Client: How does a binder grip a surface where acidic and basic side chains sit close together, among loops and nonpolar patches? My target is a gammaproteobacterial dTTP/UTP pyrophosphatase.

Target sequence: MANLILASSSARRKELLEQVGLSFDIFSPDVDESVRADESIDAYVKRLAEAKAQAVLTQCPNATVIAADTSLSLDGQIIGKPESKQHAFEIWTALSGRQHHVFSGVCVANAKQVKSRVVTTVVYLQHLSHADMEKYWATGEPVGKAGGYAIQGYAAQFIPAITGSYSNVVGLPLYETLQLLAEFQN

Starting minibinder, 90 residues: SERERRIRELRRRIRELFAELQARAAEVNPELAAQHPAPTAEDATLEEFLDTHEFFRDRFAPRHPEFRAEQQELFREIGDALIEFIEALQ

This is the structural model for those sequences.
């Protein structure tokens, strides 16, 4: 597939696509990521993935673009990145011993067509003691991570199960992404 | 302003910490370390810093356990500085 662009600077998304043998350029668009009033999380991630793809197409009209947006949800509320150690502990306390959802919007687009999917995965988190949280913060892994964790790292020991796509939790649902890309092959 | 001065000081500190981390990484695996040059611009963005942190913590360090162990304090300092920078930008 000629002129493939990943609309993300995420190292995780880059590695996931490289894992399946794709070659592509990277172009990270600057789009407004504000949540709209009364917008559901699935609508939000879909809209952002599509906006990112369109922003890249505007600059590179002959490209095929892969774009994505991923948000964590607990009790219908988006869980962001830690703003401090205390904020990370608050996030983990809320997630501890419960399940939460990971939503990704994925968009593949070119000049002729736009195709999108919303992918949801349930993540089960064990109970986290204060000692667990202290040890985890000390690793540095939580910084810059939505929900304050990365399933592919130290936090794997806290996650007994998921229902859905592992790569979705990492940052890009590979199965669904490749299904969409197949629709853009001649 | 005082806020603007703090943001500039944090940005400079983070650049210096990443420069040190990259130098240490290059001693271990120069080819892999070169795949993500540390940001050097005076206006380096939060996104650039978070991408660099992710590369070294999530891609580089796991492949080099001795480096990971030796640089634990540098990783902690970078993480702390990034949190301060995020807070200052708010």
């Amino acid at each position: 597939m000629a002129n493939l662009i990943l609309a993300s600077s995420s190292a995780r998304r880059k590695e996931l696509l490289e894992q399946v043998g794709l070659s592509f350029d990277i172009f990270s668009p600057d789009v407004d990521e504000s949540v709209r009033a009364d917008e559901s999380i699935d609508a939000y991630v879909k809209r952002l993935a599509e906006a990112k793809a369109q922003a890249v197409l505007t600059q590179c009209p002959n490209a095929t673009v892969i774009a994505a947006d991923t948000s964590l949800s607990l009790d219908g509320q988006i869980i962001g990145k830690p703003e401090s150690k205390q904020h990370a502990f608050e996030i983990w306390t809320a997630l501890s011993g419960r399940q939460h959802h990971v939503f990704s919007g994925v968009c593949v687009a070119n000049a002729k067509q736009v195709k999108s999917r919303v992918v949801t995965t349930v993540v089960y988190l064990q109970h986290l003691s204060h000692a667990d949280m202290e040890k985890y913060w000390a690793t540095g892994e939580p910084v810059g991570k939505a929900g304050g964790y990365a399933i592919q790292g130290y936090a794997a020991q806290f996650i007994p199960a998921i229902t859905g796509s592992y790569s979705n939790v990492v940052g890009l649902p590979l199965y669904e992404t490749l299904q969409l890309l197949a629709e853009f092959q001649n | 302003s005082e806020r603007e001065r703090r943001i500039r000081e944090l940005r400079r500190r983070i650049r210096e910490l990443f420069a040190e981390l990259q130098a240490r990484a290059a001693e271990v695996n120069p080819e892999l370390a070169a795949q993500h040059p540390a940001p050097t611009a005076e206006d380096a963005t939060l996104e650039e810093f978070l991408d660099t942190h992710e590369f070294f913590r999530d891609r580089f360090a796991p492949r080099h356990p001795e480096f990971r162990a030796e640089q634990q304090e540098l990783f902690r300092e970078i993480g702390d500085a990034l949190i301060e920078f995020i807070e200052a930008l708010q």

Consultant: Every structure here is modelled, and every binding outcome is a prediction rather than a measurement. Each round makes replacements in the baseline, the best binder so far.

Client: Binder Asp51, in helix 3, hydrogen-bonds to target Ser9. Does p.Asp51His help or hurt?

Consultant: It hurts predicted binding, so Asp51 stays. The variant has no reliable placement, leaving the cause uncertain; a bulkier ring may be a poorer partner for the serine.

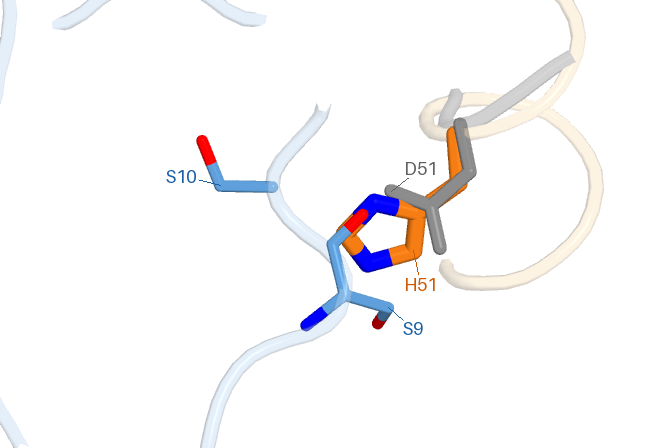
Replacement p.Asp51His near target Ser9 and Ser10, with the old side chain gray, the new one orange and target residues blue. The close-ups each come from a single predicted structure, whose polar contacts are dashed; a bond that most other predictions lack is treated as absent in the text.

Client: Binder Arg59, in helix 3, forms a salt bridge with target Glu15 but lies near target Lys14. Does p.Arg59Tyr make a better or worse binder?

Consultant: A far better one in prediction, and it becomes the baseline. Tyr59 rests against target Ala11, Lys14 and Glu15 and hydrogen-bonds to Glu18, while binder Arg63 picks up the Glu15 bridge. The neutral ring probably adds packing while relieving repulsion from Lys14.

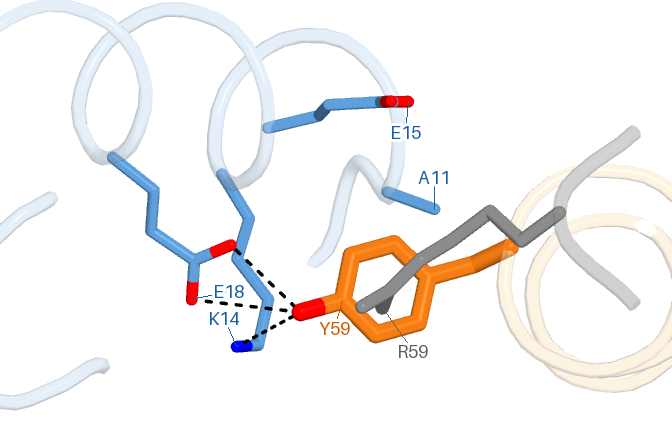
Replacement p.Arg59Tyr beside target Ala11, Lys14, Glu15 and Glu18.

Client: Binder Arg57, in helix 3, hydrogen-bonds to the target's Thr139 backbone and touches Gly140 and Glu141, near Lys145. Binder Glu77, in helix 4, makes no lasting contact. Does p.Arg57Thr + p.Glu77Arg weaken or strengthen association?

Consultant: It strengthens the modelled association, and both carry forward. Thr57 only grazes target Lys145, and Arg77 stays out of steady contact. Binder His53 and Glu54 gain hydrogen bonds to the target's Gly140 backbone and Ser10, respectively. Removing a positive charge near Lys145 may help, but neither replacement is isolated.

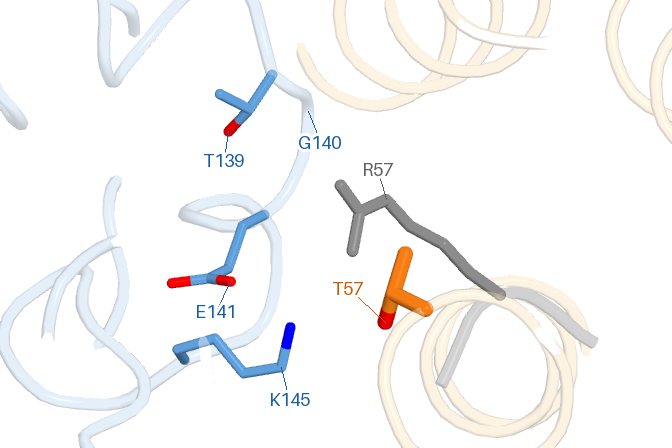
Replacement p.Arg57Thr near target Thr139, Gly140, Glu141 and Lys145.

Client: Binder Tyr59 now contacts target Ala11, Glu15 and Glu18. Should I worry about reverting it with p.Tyr59Arg?

Consultant: Yes, binding is predicted to worsen, so the baseline stands. Arg59 bridges to target Glu15 and Glu18, but that apparently does not repay the lost ring packing and renewed repulsion from Lys14.

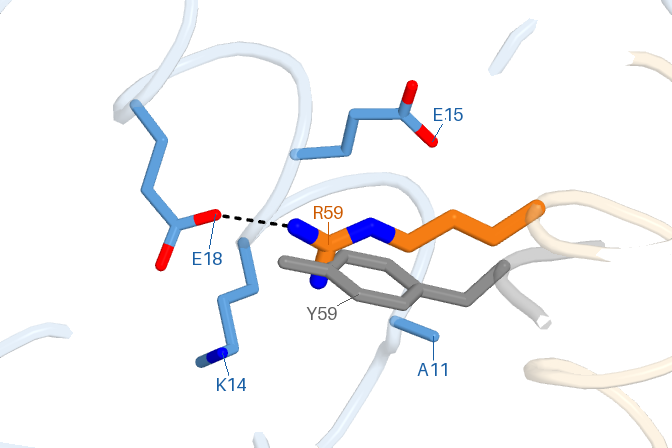
Replacement p.Tyr59Arg beside target Ala11, Lys14, Glu15 and Glu18.

Client: Binder Asp58, in helix 3, pairs with target Arg12 and Lys145. Binder Ile83, in helix 4, nestles against target Ser84, Trp137 and Val143. Does p.Asp58Gly + p.Ile83Val raise, lower or preserve binding?

Consultant: It lowers predicted binding sharply, leaving no dependable pose, and neither is kept. Glycine removes the charge and may loosen the helix, while valine shortens a nonpolar contact. Either could be responsible.

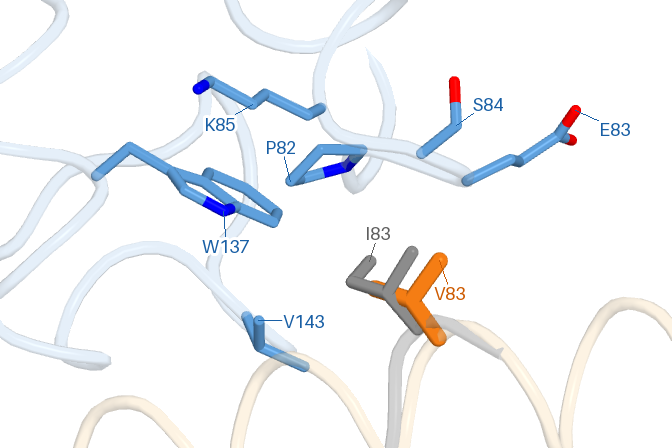
Replacement p.Ile83Val near target Ser84, Trp137 and Val143.

Client: Does p.Tyr59Arg + p.Ile83His help or hurt? It exchanges the binder's ring beside target Glu15 and its isoleucine against target Trp137 and Val143.

Consultant: It hurts greatly in prediction and is dropped, with no trustworthy placement. The loss exceeds that from p.Tyr59Arg alone, suggesting that polar histidine suits the nonpolar patch poorly.

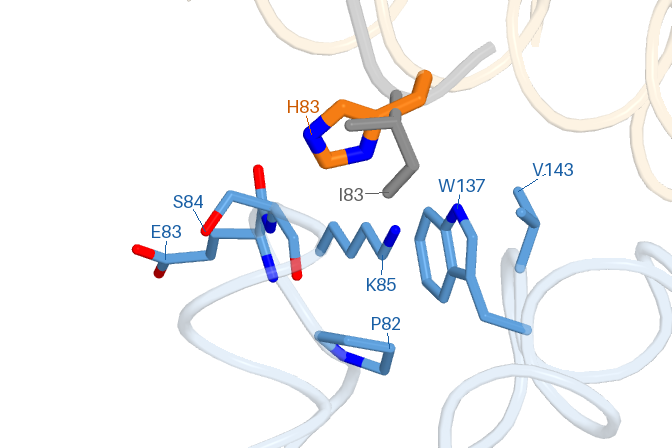
Replacement p.Ile83His near target Ser84, Trp137 and Val143.

Client: Binder Glu54, in helix 3, hydrogen-bonds to target Ser10 and the backbone of Ala11 and Arg12, and pairs with Arg12's charge. Is p.Glu54Lys a better or worse binder?

Consultant: A far worse one, as computed, so Glu54 stays. No convincing complex emerges. Lysine cannot accept those hydrogen bonds and would probably repel Arg12.

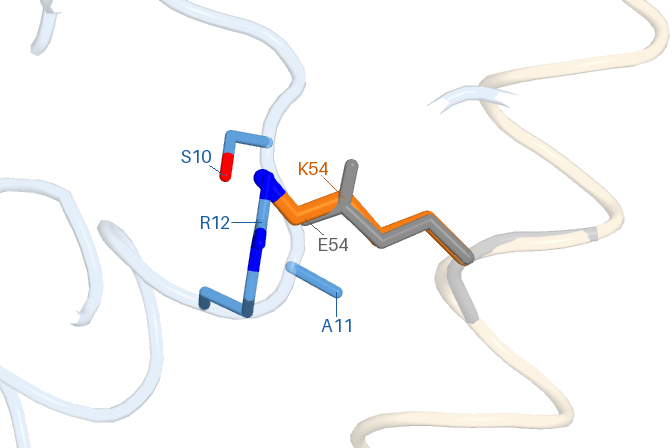
Replacement p.Glu54Lys, laid onto the earlier pose, near target Ser10, Ala11 and Arg12.

Client: Binder Thr57 brushes target Lys145, while binder Tyr59 meets target Ala11, Glu15 and Glu18. Does p.Thr57Leu + p.Tyr59Arg weaken or strengthen association?

Consultant: It strengthens predicted association, and both enter the baseline. Leu57 lies against target Glu141, Arg59 bridges to target Glu15 and Glu18, and binder Ile83 gains contact with target Pro82. Since p.Tyr59Arg alone is unfavorable on the same baseline, leucine appears to supply the gain, perhaps through added packing and a greater liking for helices than threonine has.

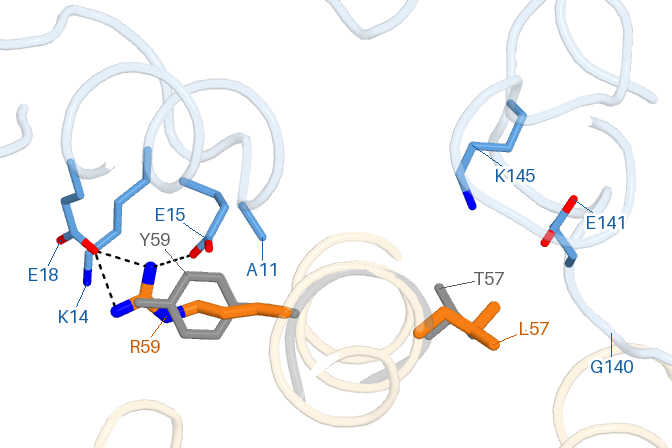
Replacements p.Thr57Leu + p.Tyr59Arg near target Glu15, Glu18, Glu141 and Lys145.

Client: Binder Leu50, in helix 3, skims target Val143 and Gly144. Binder Arg76, in helix 4, leans on target Ala138. Is p.Leu50Tyr + p.Arg76Asn cause for worry?

Consultant: Yes, expected binding worsens, and both are discarded. Tyr50 reaches target Lys81 and Gly144, but Asn76 hardly meets Ala138. Binder His53 and Glu54 also lose their hydrogen bonds to target Gly140 and Ser10. Those losses may outweigh the new packing, though either replacement could cause them.

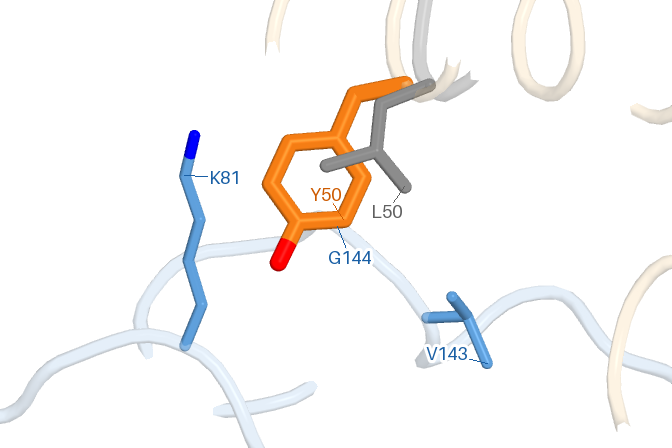
Replacement p.Leu50Tyr near target Lys81, Val143 and Gly144.

Client: Binder Arg59 pairs with target Glu15 and Glu18, and binder Glu87, in helix 4, touches target Ser84. Does p.Arg59Met + p.Glu87Ala raise, lower or preserve binding?

Consultant: It lowers computed binding, so the baseline holds. Met59 touches Glu15 without the salt bridges, Ala87 has no steady partner, and binder Leu57 loses target Glu141. Methionine offers neither arginine's charge nor tyrosine's hydrogen bond, which may matter, but the alanine could also contribute.

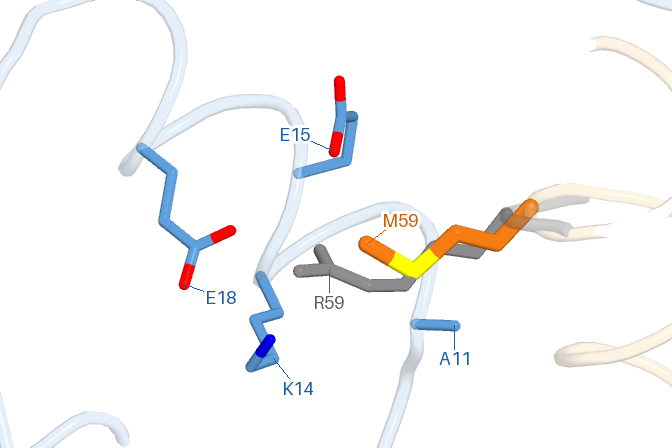
Replacement p.Arg59Met beside target Ala11, Lys14, Glu15 and Glu18.

Client: Binder Asp58 bridges target Arg12 and Lys145 and hydrogen-bonds to Gln152. Does p.Asp58Glu help or hurt?

Consultant: It hurts predicted binding badly and is rejected. The pose shifts: Glu58 keeps Lys145, loses Arg12 and Gln152, and approaches the target's negative Glu141. Binder Glu54 also loses target Ser10. With charge unchanged, the extra length is the likely problem.

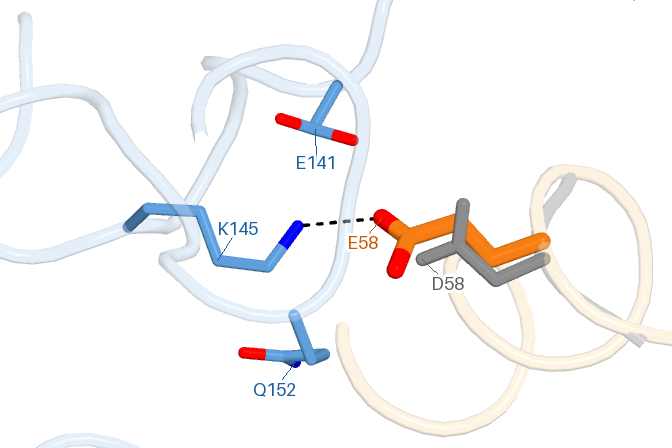
Replacement p.Asp58Glu, with the old binder laid onto the new pose, near target Glu141, Lys145 and Gln152.

Client: Binder Ile83 sits among target Pro82, Glu83, Ser84, Trp137 and Val143. Does p.Ile83Arg give a better or worse binder?

Consultant: A much worse one by prediction, so Ile83 remains. The variant finds no reliable pose, plausibly because a long, charged side chain fits poorly against tryptophan and valine.

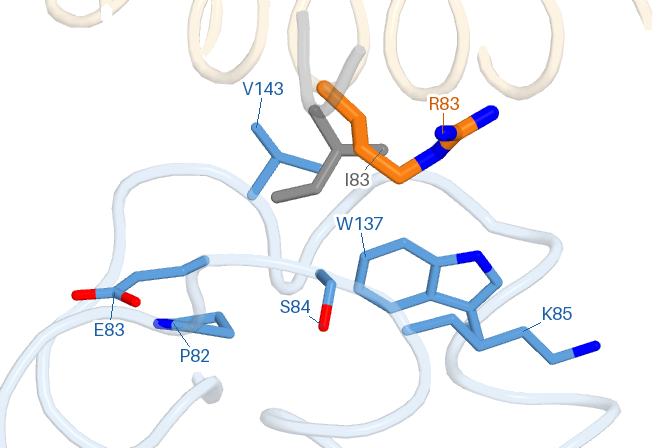
Replacement p.Ile83Arg near target Pro82, Glu83, Trp137 and Val143.

Client: Binder Leu57 touches target Glu141, and binder Ile83 occupies that same patch around target Trp137. Does p.Leu57Pro + p.Ile83Val weaken or strengthen association?

Consultant: It greatly weakens modelled association, and neither is retained. There is no credible complex to inspect. Proline probably disrupts helix 3, although valine may share the blame.

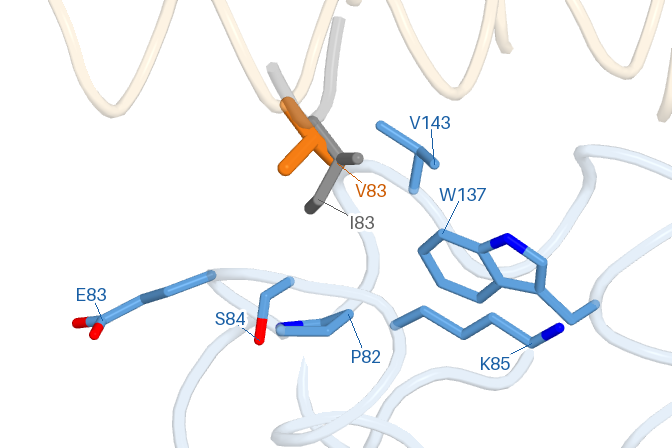
Replacement p.Ile83Val near target Pro82, Trp137 and Val143.

Client: Binder Gln72, in helix 4, just reaches target Ala138, while binder Ile83 meets target Trp137 and its neighbors. Should p.Gln72Arg + p.Ile83Val worry me?

Consultant: Yes, predicted binding falls steeply, placement is uncertain, and the baseline is unchanged. Every variant containing Val83 fares badly, hinting that even a small loss of bulk matters, but valine never appears alone.

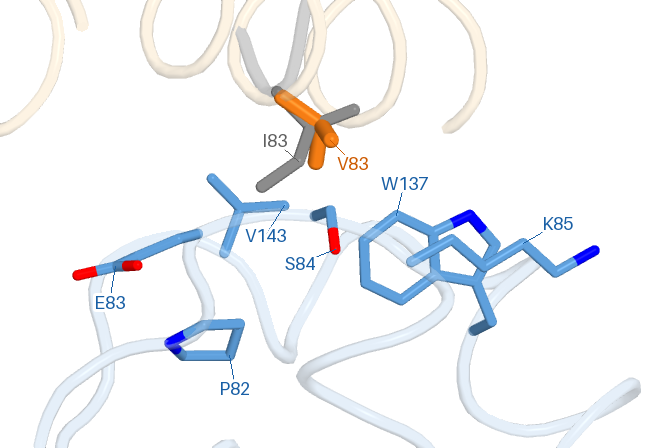
Replacement p.Ile83Val, laid onto the earlier pose, near target Pro82, Trp137 and Val143.

Client: Binder Leu50 lightly contacts target Val143 and Gly144. Binder Arg68, in helix 4, hydrogen-bonds to the target's Thr139 backbone. Does p.Leu50Tyr + p.Arg68Tyr raise, lower or preserve binding?

Consultant: It lowers expected binding severely, and both are set aside. Without a dependable pose, a lost backbone bond and crowding by either ring are only possible explanations.

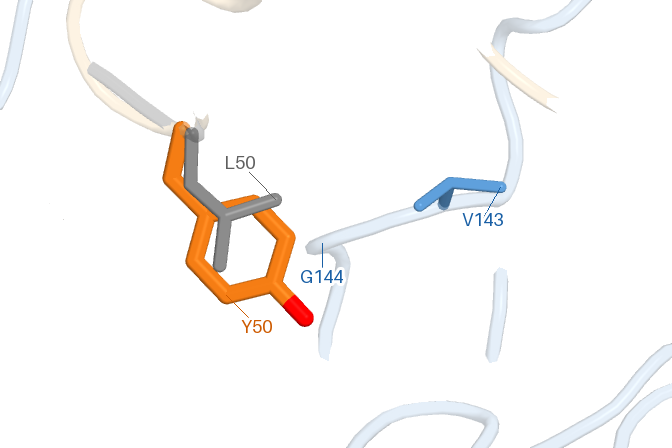
Replacement p.Leu50Tyr, laid onto the earlier pose, near target Val143 and Gly144.

Client: In helix 4, binder Arg76 and Ile86 rest on target Ala138 and Glu83, respectively. Does p.Arg76Trp + p.Ile86Asn help or hurt?

Consultant: It hurts heavily in prediction, with no settled placement, and neither is adopted. Tryptophan may be too bulky, or asparagine may sacrifice packing and helix stability; this round cannot separate them.

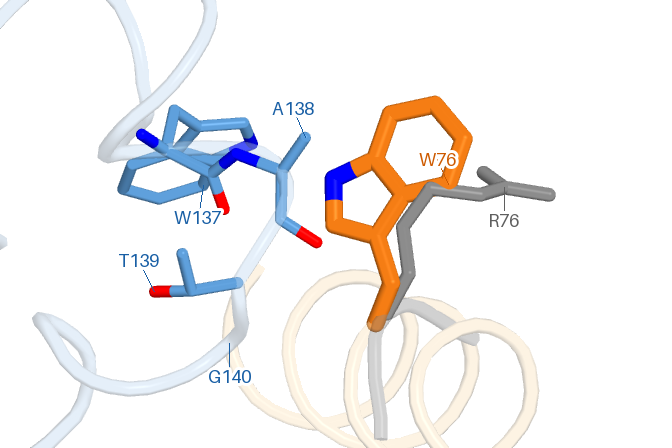
Replacement p.Arg76Trp, laid onto the earlier pose, near target Trp137, Ala138, Thr139 and Gly140.

Client: Which design is best overall?

Consultant: The baseline from round eight, predicted to bind far better than the start, with a confidently modelled interface. Its net change is p.Arg57Leu + p.Glu77Arg.

Final sequence: SERERRIRELRRRIRELFAELQARAAEVNPELAAQHPAPTAEDATLEEFLDTHEFFLDRFAPRHPEFRAEQQELFRRIGDALIEFIEALQ

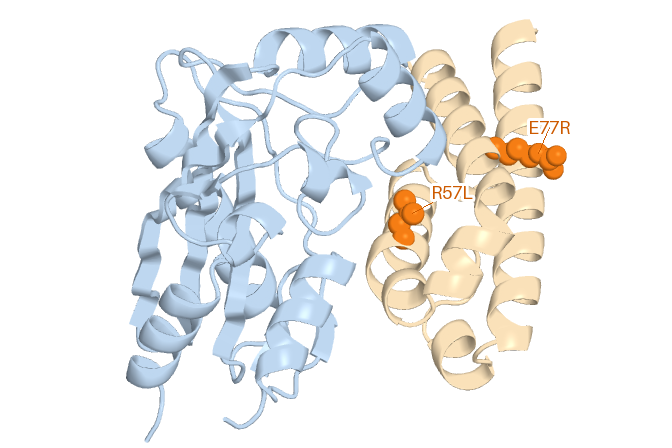
The whole final complex, with the target pale blue, the binder pale orange and side chains that differ from the start as orange spheres.

Client: What does this target want from a binder?

Consultant: The predictions favor acidic anchors on binder helix 3: Glu54 against target Ser10 through Arg12, and the shorter Asp58 between target Arg12 and Lys145, supported by Asp51 at target Ser9. On helix 4, they favor nonpolar Ile83 against target Trp137 and Val143.

Binder position 57 does best with leucine among the residues tried. At 59, tyrosine beats arginine in direct comparisons, although the final design carries arginine; Tyr59 with Leu57 is untested. Arg77 has no steady contact to explain any benefit.

The predictions argue against histidine at 51, reversing the charge at 54, lengthening 58, or putting histidine or arginine at 83. Glycine or proline within helix 3, tyrosine at 50 and valine at 83 also look risky, though that evidence comes only from paired replacements.